An arginine on a helix of the target, a cell wall hydrolase SleB domain-containing protein from Skermanella, sits at the center of this binding site. Two more arginines follow it along the helix, and leucines and threonines lie on its other side. The binder is a 66-residue helical minibinder.

Target sequence: MSGRRLTPQPDAEATGGAGPAGPGADIELFARTLWSEAAGESLRGIEAVAAVVMNRAATLTEGAIDDACRSFACWSPDNPDLARIADLKAGAGSAAELLFTTCLRIARRAVAGLLEDLTGGATHYHDRSTLPDWTTGREMAAEIGSRLFYKGLPDKGLPDDEGGKDKGGGPRVPS

Starting binder sequence: NNYDIALKDLDESEEYDVGLLRAIKKGSENTETLREILESDLKFVSKHRGVDPKDLLKEVEERAKQ

Backbone model:
């Protein structure tokens, strides 16, 4: 499962839905990332994180969507919720299943280019209850739900958050 | 965009919308978010099938009773 290659495709494949695994975007990875980052948010909050994934991917090379997803803290080997994230199931029988199905649908639409970017081009966000060092010198682009969204830094950026700047992974995203 | 993605979502939308409405009626946690999702999906289906969202909601409501 680790190391899958992701390339955007006109006919984006839904790995977790019914489609085969393929060279395009890994829809299930994307949906699990959305669930992990935003299932407690409003619908707009989930869509906002999906836009951030796509905006990060646009700054990367081939395989960009998968790389953007894997940069989120929910995929850290130390995350105690990895088994729960892996066990998420699509369906219509419970609120949890419905929310994961929603994440799958949003992921598919984002990959197909059908998702409006509510964040104004943001590549970073943090919970309003925190103030990460990487916010220095960045313009806040949007406030959606519990989160503040920011556009990335220019090349030759500030020295304070170098790890997240170059890797499609965002800042150290608060949990 | 992918036409095949839209068709897949449309084919699954009735069961999905019924599930959303049932979860809302049960008072599930996240009810406001589930309502947002249902409203968004009814608009999506209405746009692609040319059916009034209010008529779609009535169909969903009838199915949710079963």
């Amino acid at each position: 499962m680790s190391g899958r290659r992701l390339t955007p495709q006109p006919d984006a494949e839904a790995t977790g839905g019914a489609g085969p695994a393929g060279p395009g975007a890994d829809i299930e990875l994307f949906a699990r990332t959305l669930w992990s980052e935003a299932a407690g948010e409003s619908l707009r909050g989930i869509e906002a994180v999906a836009a951030v994934v796509m905006n990060r991917a646009a700054t990367l090379t081939e395989g960009a969507i998968d790389d953007a997803c894997r940069s989120f803290a929910c995929w850290s080997p130390d995350n105690p919720d990895l088994a729960r994230i892996a066990d998420l199931k699509a369906g219509a029988g419970s609120a949890a299943e419905l929310l994961f199905t929603t994440c799958l649908r949003i992921a598919r639409r984002a990959v197909a280019g059908l998702l409006e970017d509510l964040t104004g081009g943001a590549t970073h966000y943090h919970d309003r209850s925190t103030l990460p060092d990487w916010t220095t010198g960045r313009e806040m682009a949007a406030e959606i739900g519990s989160r503040l969204f920011y556009k990335g830094l220019p090349d030759k950026g500030l020295p304070d958050d170098e790890g997240g700047k170059d890797k499609g992974g965002g800042p150290r995203v608060p949990s | 965009n992918n036409y095949d993605i839209a068709l897949k979502d449309l084919d699954e939308s009735e069961e999905y919308d019924v599930g959303l409405l049932r979860a809302i009626k049960k008072g599930s946690e996240n009810t406001e978010t589930l309502r947002e999702i249902l409203e968004s999906d009814l608009k999506f289906v209405s746009k692609h099938r040319g059916v009034d969202p209010k008529d779609l909601l009535k169909e969903v409501e009838e199915r949710a009773k079963q």

All structures and binding outcomes here are computed predictions, not measurements.

That central arginine is target R105. At the start it meets binder D9 from helix 1, S13 and Y16 from helix 2, and D41 from helix 3. Every substitution below is in the binder.

## Trial 1: positions 13 and 16

The substitutions are S to Q at position 13 and Y to K at position 16. S13 hydrogen-bonds to target R105, while Y16 lies against target L98, T101 and R105 and hydrogen-bonds to T102. The variant is predicted to bind far worse than the starting design. No reliable pose emerges. Replacing an aromatic ring with a positive charge beside R105 is a plausible cause, though Q13 may contribute.

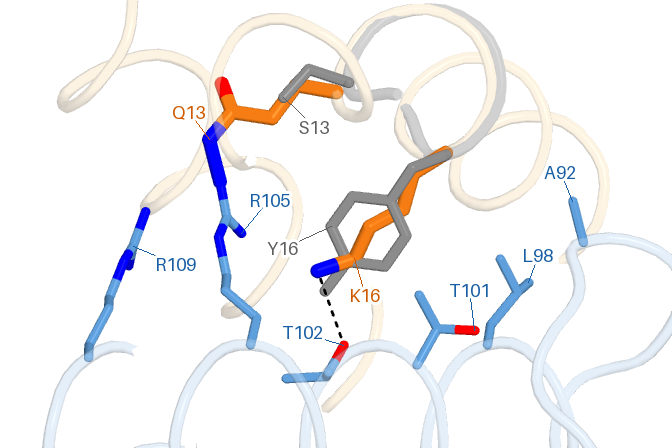
Y to K at position 16 and S to Q at position 13, with old side chains gray, new ones orange, and target residues including L98, T102 and R105 blue. Throughout, dashed lines are the polar contacts of just the one model drawn; the description keeps to bonds found in a majority of the models.

## Trial 2: positions 5 and 13

This trial pairs I to D at position 5 with S to D at position 13. I5 rests against target R108, and S13 bonds to target R105. Predicted binding drops. D13 forms a salt bridge with R105, but D5 only grazes R108, the binder shifts, and its D9 loses a bridge to target R109. Extra acids may rearrange the existing charge network more than they reinforce it.

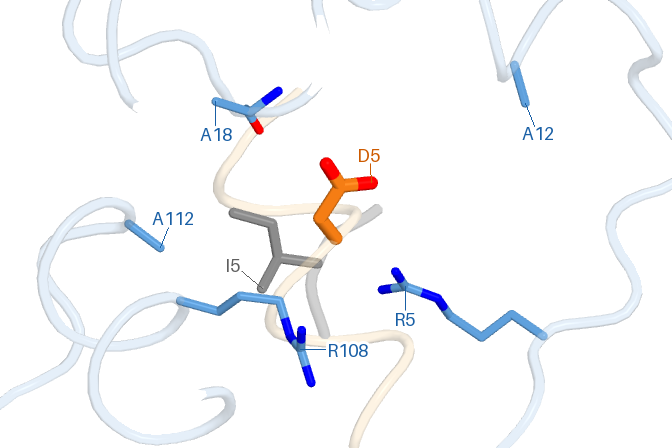
I to D at position 5, with target residues including R108 and A112.

## Trial 3: position 1

N to Y at position 1 changes a terminal residue with no lasting target contact. The expected effect is weaker binding. The tyrosine finds no steady partner either, so the contacts do not explain the loss.

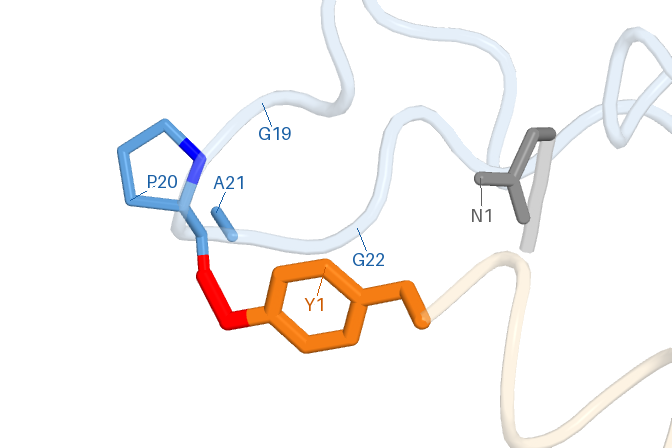
N to Y at position 1 near target G19 to G22, with the old binder overlaid on the new pose.

## Trial 4: positions 1 and 12

N to V at position 1 comes with E to Y at position 12. N1 has no steady partner, and loop residue E12 brushes target R105 and R108. The modeled complex is strongly destabilized. V1 stays free and Y12 only skims R105. Although contacts appear elsewhere, binder D9 loses its packing and backbone hydrogen bond with R105, and binder I5 leaves R108, suggesting that helix 1 is less well seated.

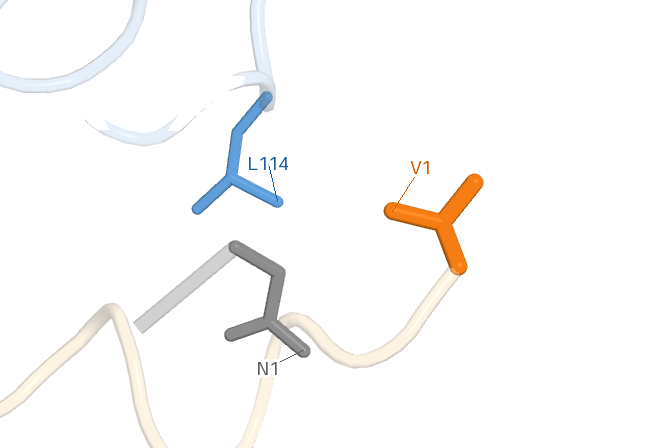
N to V at position 1 with target L114, the old binder overlaid on the new pose.

## Trial 5: positions 15 and 36

The substitutions are E to D at position 15 and E to L at position 36. E15 grazes target A92, while E36 in helix 3 lies against target L43 and hydrogen-bonds to its backbone. The computed effect on binding is very unfavorable. D15 keeps its light contact, but L36 hardly reaches L43. Leucine's side chain cannot hydrogen-bond, which makes it the likelier cause.

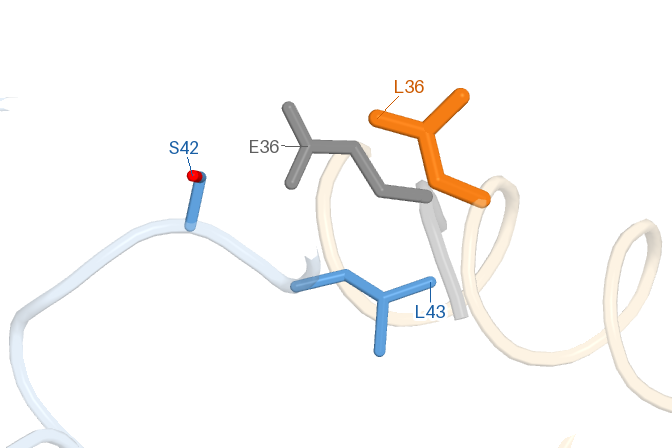
E to L at position 36, beside target S42 and L43.

## Trial 6: position 41

D to Q at position 41 replaces a helix 3 acid that forms a salt bridge with target R105. The variant is a worse predicted binder than the best design so far. Q41 still hydrogen-bonds to R105, but the pose moves and binder S13 loses its own bond to that arginine. The negative charge appears to supply something a neutral amide cannot.

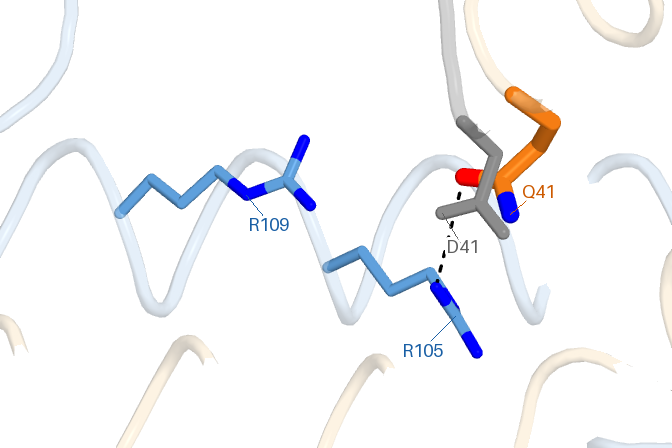
D to Q at position 41, with target R105 and R109.

## Trial 7: positions 28 and 36

S to Y at position 28 accompanies E to Q at position 36. Loop residue S28 brushes target A95, and E36 bonds to the backbone of target L43. Modeled binding falls sharply. Y28 settles against target S94 and A95, while Q36 loses the backbone bond and most of its contact. As with leucine, this suggests a need for the carboxylate, though neither trial changes position 36 alone.

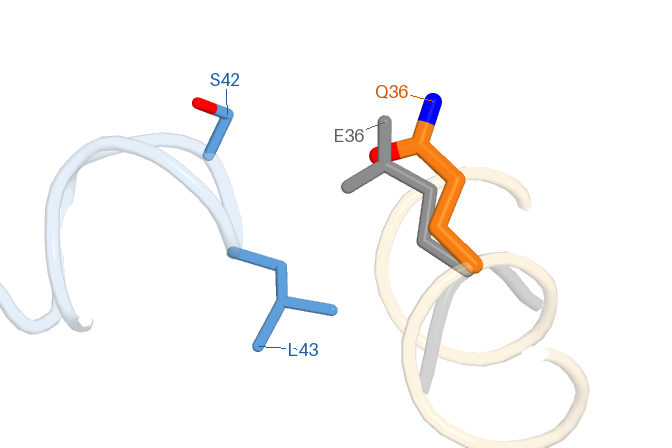
E to Q at position 36, beside target S42 and L43.

## Trial 8: position 5

I to L at position 5 moves the branch point of a side chain that rests on target R108. Binding is expected to get stronger. L5 touches R108 only lightly, binder N2 gains contact with target V111, and binder D9 gives up its bridge to target R109. Leucine may let helix 1 settle more comfortably. This becomes the best design so far, and L5 is carried forward.

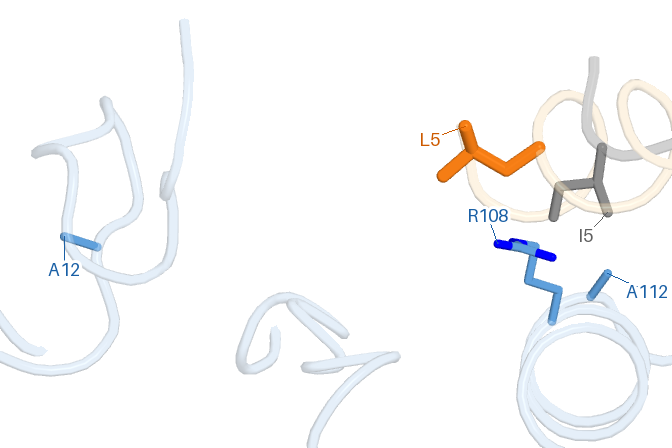
I to L at position 5, with target A12, R108 and A112.

## Trial 9: positions 9 and 44

The substitutions are D to K at position 9 and F to Y at position 44. D9 has a backbone hydrogen bond with target R105 and a salt bridge with R108, and F44 lies against target R109. The modeled complex is greatly destabilized. Y44 keeps its contact, but K9 has no steady partner. Repulsion between lysine and the arginines is the likely reason.

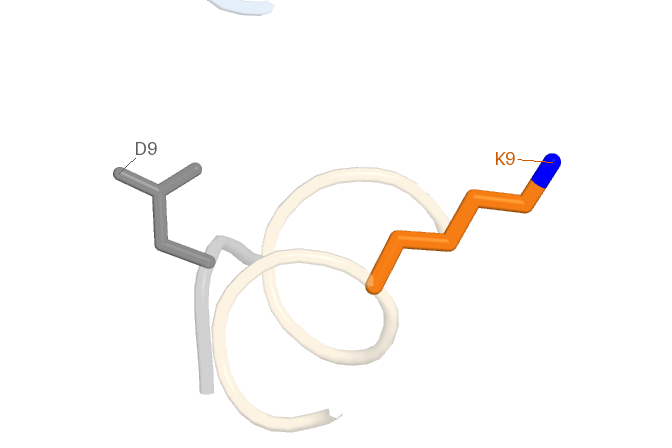
D to K at position 9, with the old binder overlaid on the new pose and no target residue near enough to draw.

## Trial 10: positions 5 and 30

L to M at position 5 is paired with N to Y at position 30. L5 grazes target R108, and loop residue N30 grazes target L99. The predicted effect is unfavorable. Both new side chains press more closely on those partners, and the pose shifts. The added packing may come at the expense of the overall fit.

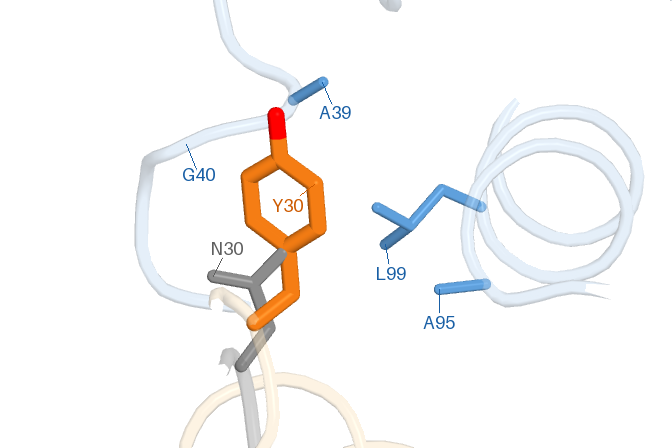
N to Y at position 30, with target residues including A95 and L99.

## Trial 11: positions 19 and 66

The substitutions are G to A at position 19 and Q to R at position 66. G19 in helix 2 brushes target A92 and L98, while Q66 has no lasting contact. The variant is predicted to bind about as well as the best design so far. The new methyl group sits against A92 and L98, apparently adding little, and R66 stays free. Neither is kept.

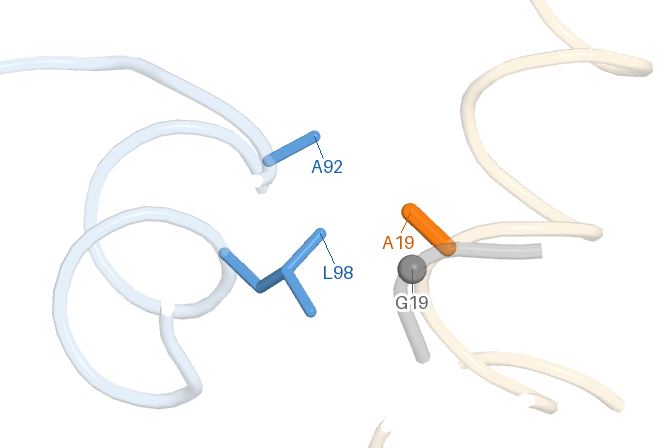
G to A at position 19, with target A92 and L98.

## Trial 12: positions 28 and 41

S to D at position 28 comes with D to V at position 41. S28 skims target A95, and D41 now bridges both target R105 and R109. Computed binding drops steeply. D28 has no steady contact, and V41 scarcely meets R105. The lost salt bridges are the probable cause, in line with trial 6.

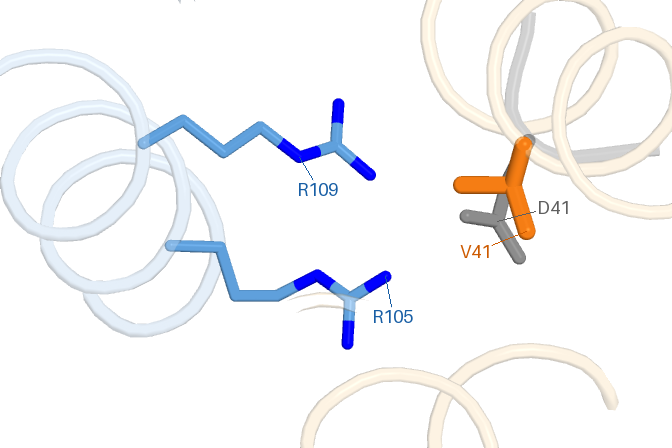
D to V at position 41, with target R105 and R109.

## Trial 13: positions 9 and 33

This trial makes D to E at position 9 and T to H at position 33. D9 engages target R105 and R108, and T33 rests on target S42. The expected effect is much weaker binding. E9 bridges all three arginines and H33 stays on S42, but the hydrogen bonds from binder S13 and E36 disappear, as does the contact of binder N2 with target V111. Either larger side chain may disturb the fit enough to outweigh the new bridges.

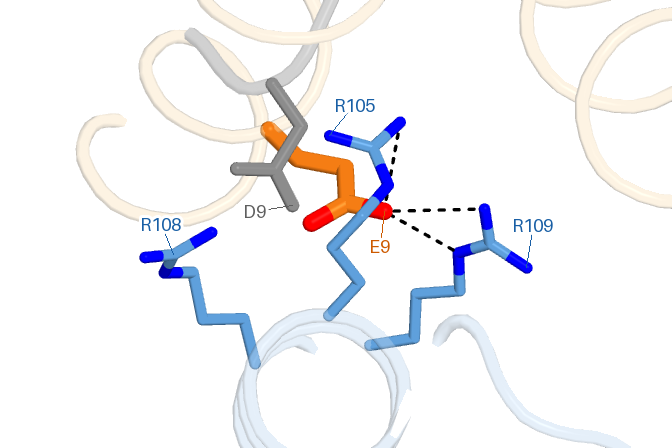
D to E at position 9, with target R105, R108 and R109.

## Trial 14: positions 16 and 20

The substitutions are Y to N at position 16 and L to F at position 20. Both old residues lie against target L98, and Y16 also reaches target T101, T102 and R105. In the model, the complex is severely destabilized. The binder cannot be placed with confidence. As in trial 1, losing the tyrosine is the likely cause, though crowding by F20 is possible.

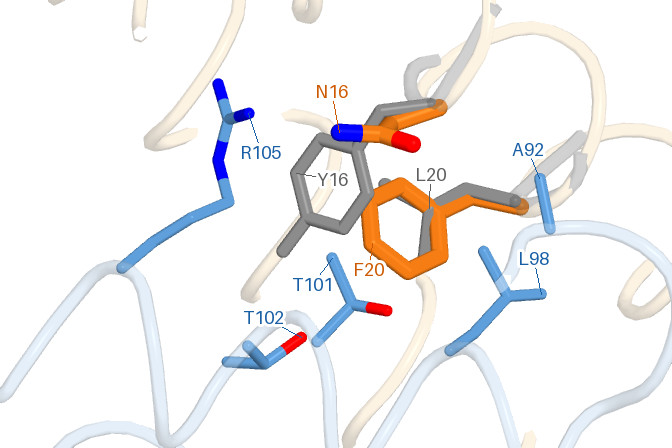
Y to N at position 16 and L to F at position 20, overlaid on the earlier pose, with target residues including L98, T102 and R105.

## Trial 15: position 30

N to F at position 30 changes the loop residue that brushes target L99. The computed effect on binding is roughly neutral. F30 meets target R172, V173 and P174 near the chain's end, a stretch that may be too flexible to offer much grip. The substitution is not kept.

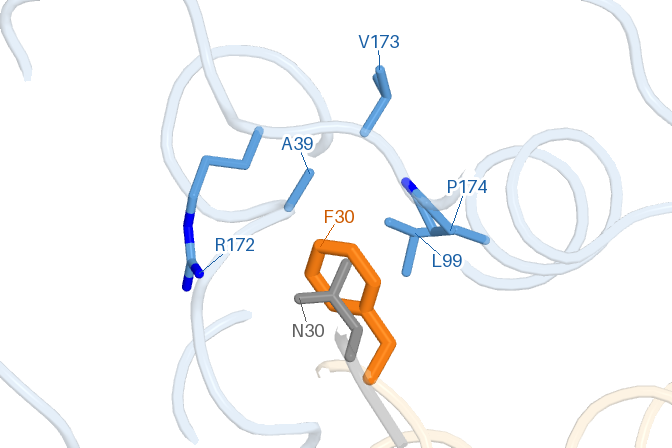
N to F at position 30, with target residues including L99, R172, V173 and P174.

## Trial 16: positions 3 and 44

Y to V at position 3 is paired with F to Q at position 44. Y3 lies against target L114, and F44 against target R109. The variant is predicted to bind better than the best design so far. V3 only skims target A112 and L114, while Q44 stays on R109. Binder E12 gains a backbone hydrogen bond with target R105, as binder S13 loses its bond to R105 and D41 its bridge to R109. A polar amide may suit this charged edge better than a ring. Both substitutions are carried forward.

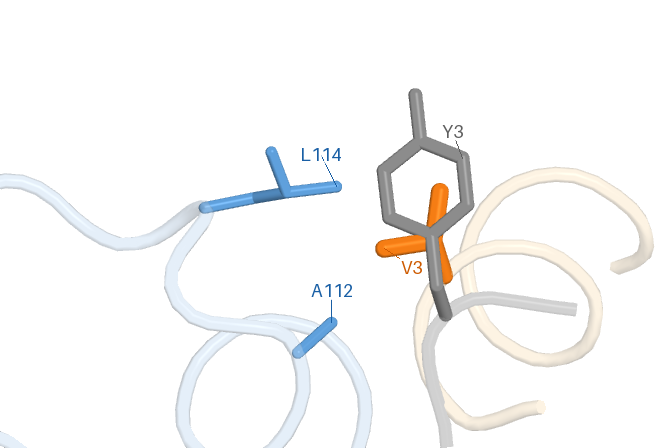
Y to V at position 3, with target A112 and L114.

## Trial 17: position 3

V to E at position 3 puts a charge where valine lightly touches target A112 and L114. Predicted binding stays about level. E3 makes the same faint contacts, suggesting a tolerant, peripheral position. V3 remains.

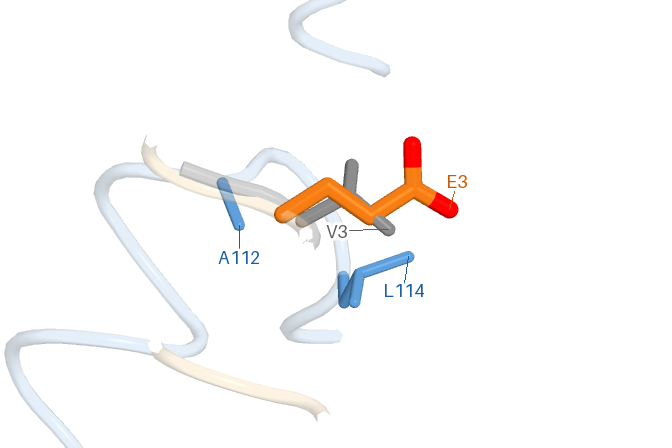
V to E at position 3, with target A112 and L114.

## Trial 18: position 44

Q to F at position 44 restores the original residue where glutamine rests on target R109. Binding is expected to get much weaker. F44 touches both R109 and target L114, but binder A6 leaves R109, N2 leaves target V111, and E12 loses its bond with target R105. The ring seems to displace helix 1. This single substitution shows that the model prefers Q44, at least alongside V3.

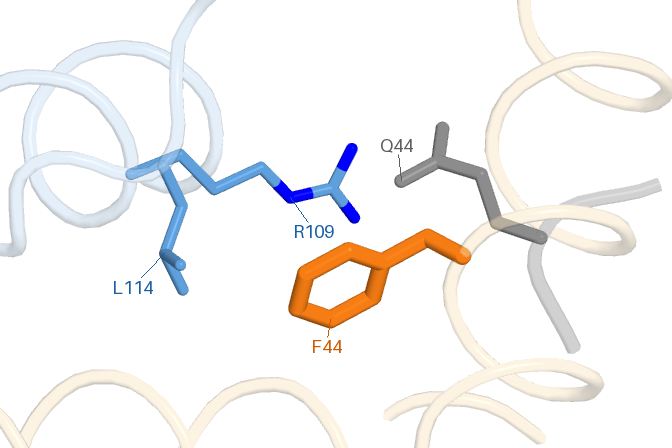
Q to F at position 44, with target R109 and L114.

## The resulting design

The best design overall carries I to L at position 5, Y to V at position 3 and F to Q at position 44. It is predicted to bind better than the start, with a confidently modeled interface.

Final binder sequence: NNVDLALKDLDESEEYDVGLLRAIKKGSENTETLREILESDLKQVSKHRGVDPKDLLKEVEERAKQ

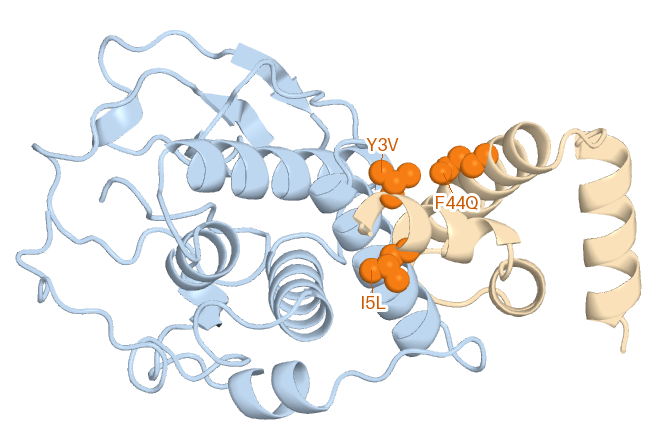
The whole final complex, with the target pale blue, the binder pale orange, and side chains that differ from the start as orange spheres.

## What the target wants

The predictions favor short acids facing the target's arginines: binder D9 against R105 and R108, and binder D41 against R105. They also favor tyrosine at binder position 16, covering target L98 and T101 and bonding to T102, and glutamate at position 36, reaching the backbone of target L43. Of these four, only position 41 is tested alone, so the rest are inferred from paired substitutions. Binder L20, L34 and I37 supply hydrophobic contact with target L98, L99 and L43, respectively.

At the edges, the predictions favor leucine at binder position 5 and glutamine over phenylalanine at 44, while position 3 accepts valine or glutamate. They argue against positive charge at 9 or 16, neutral replacements at 36 or 41, and tyrosine at 1. Extra packing or salt bridges do not by themselves improve predicted binding, and often arrive with a shifted pose or the loss of contacts elsewhere.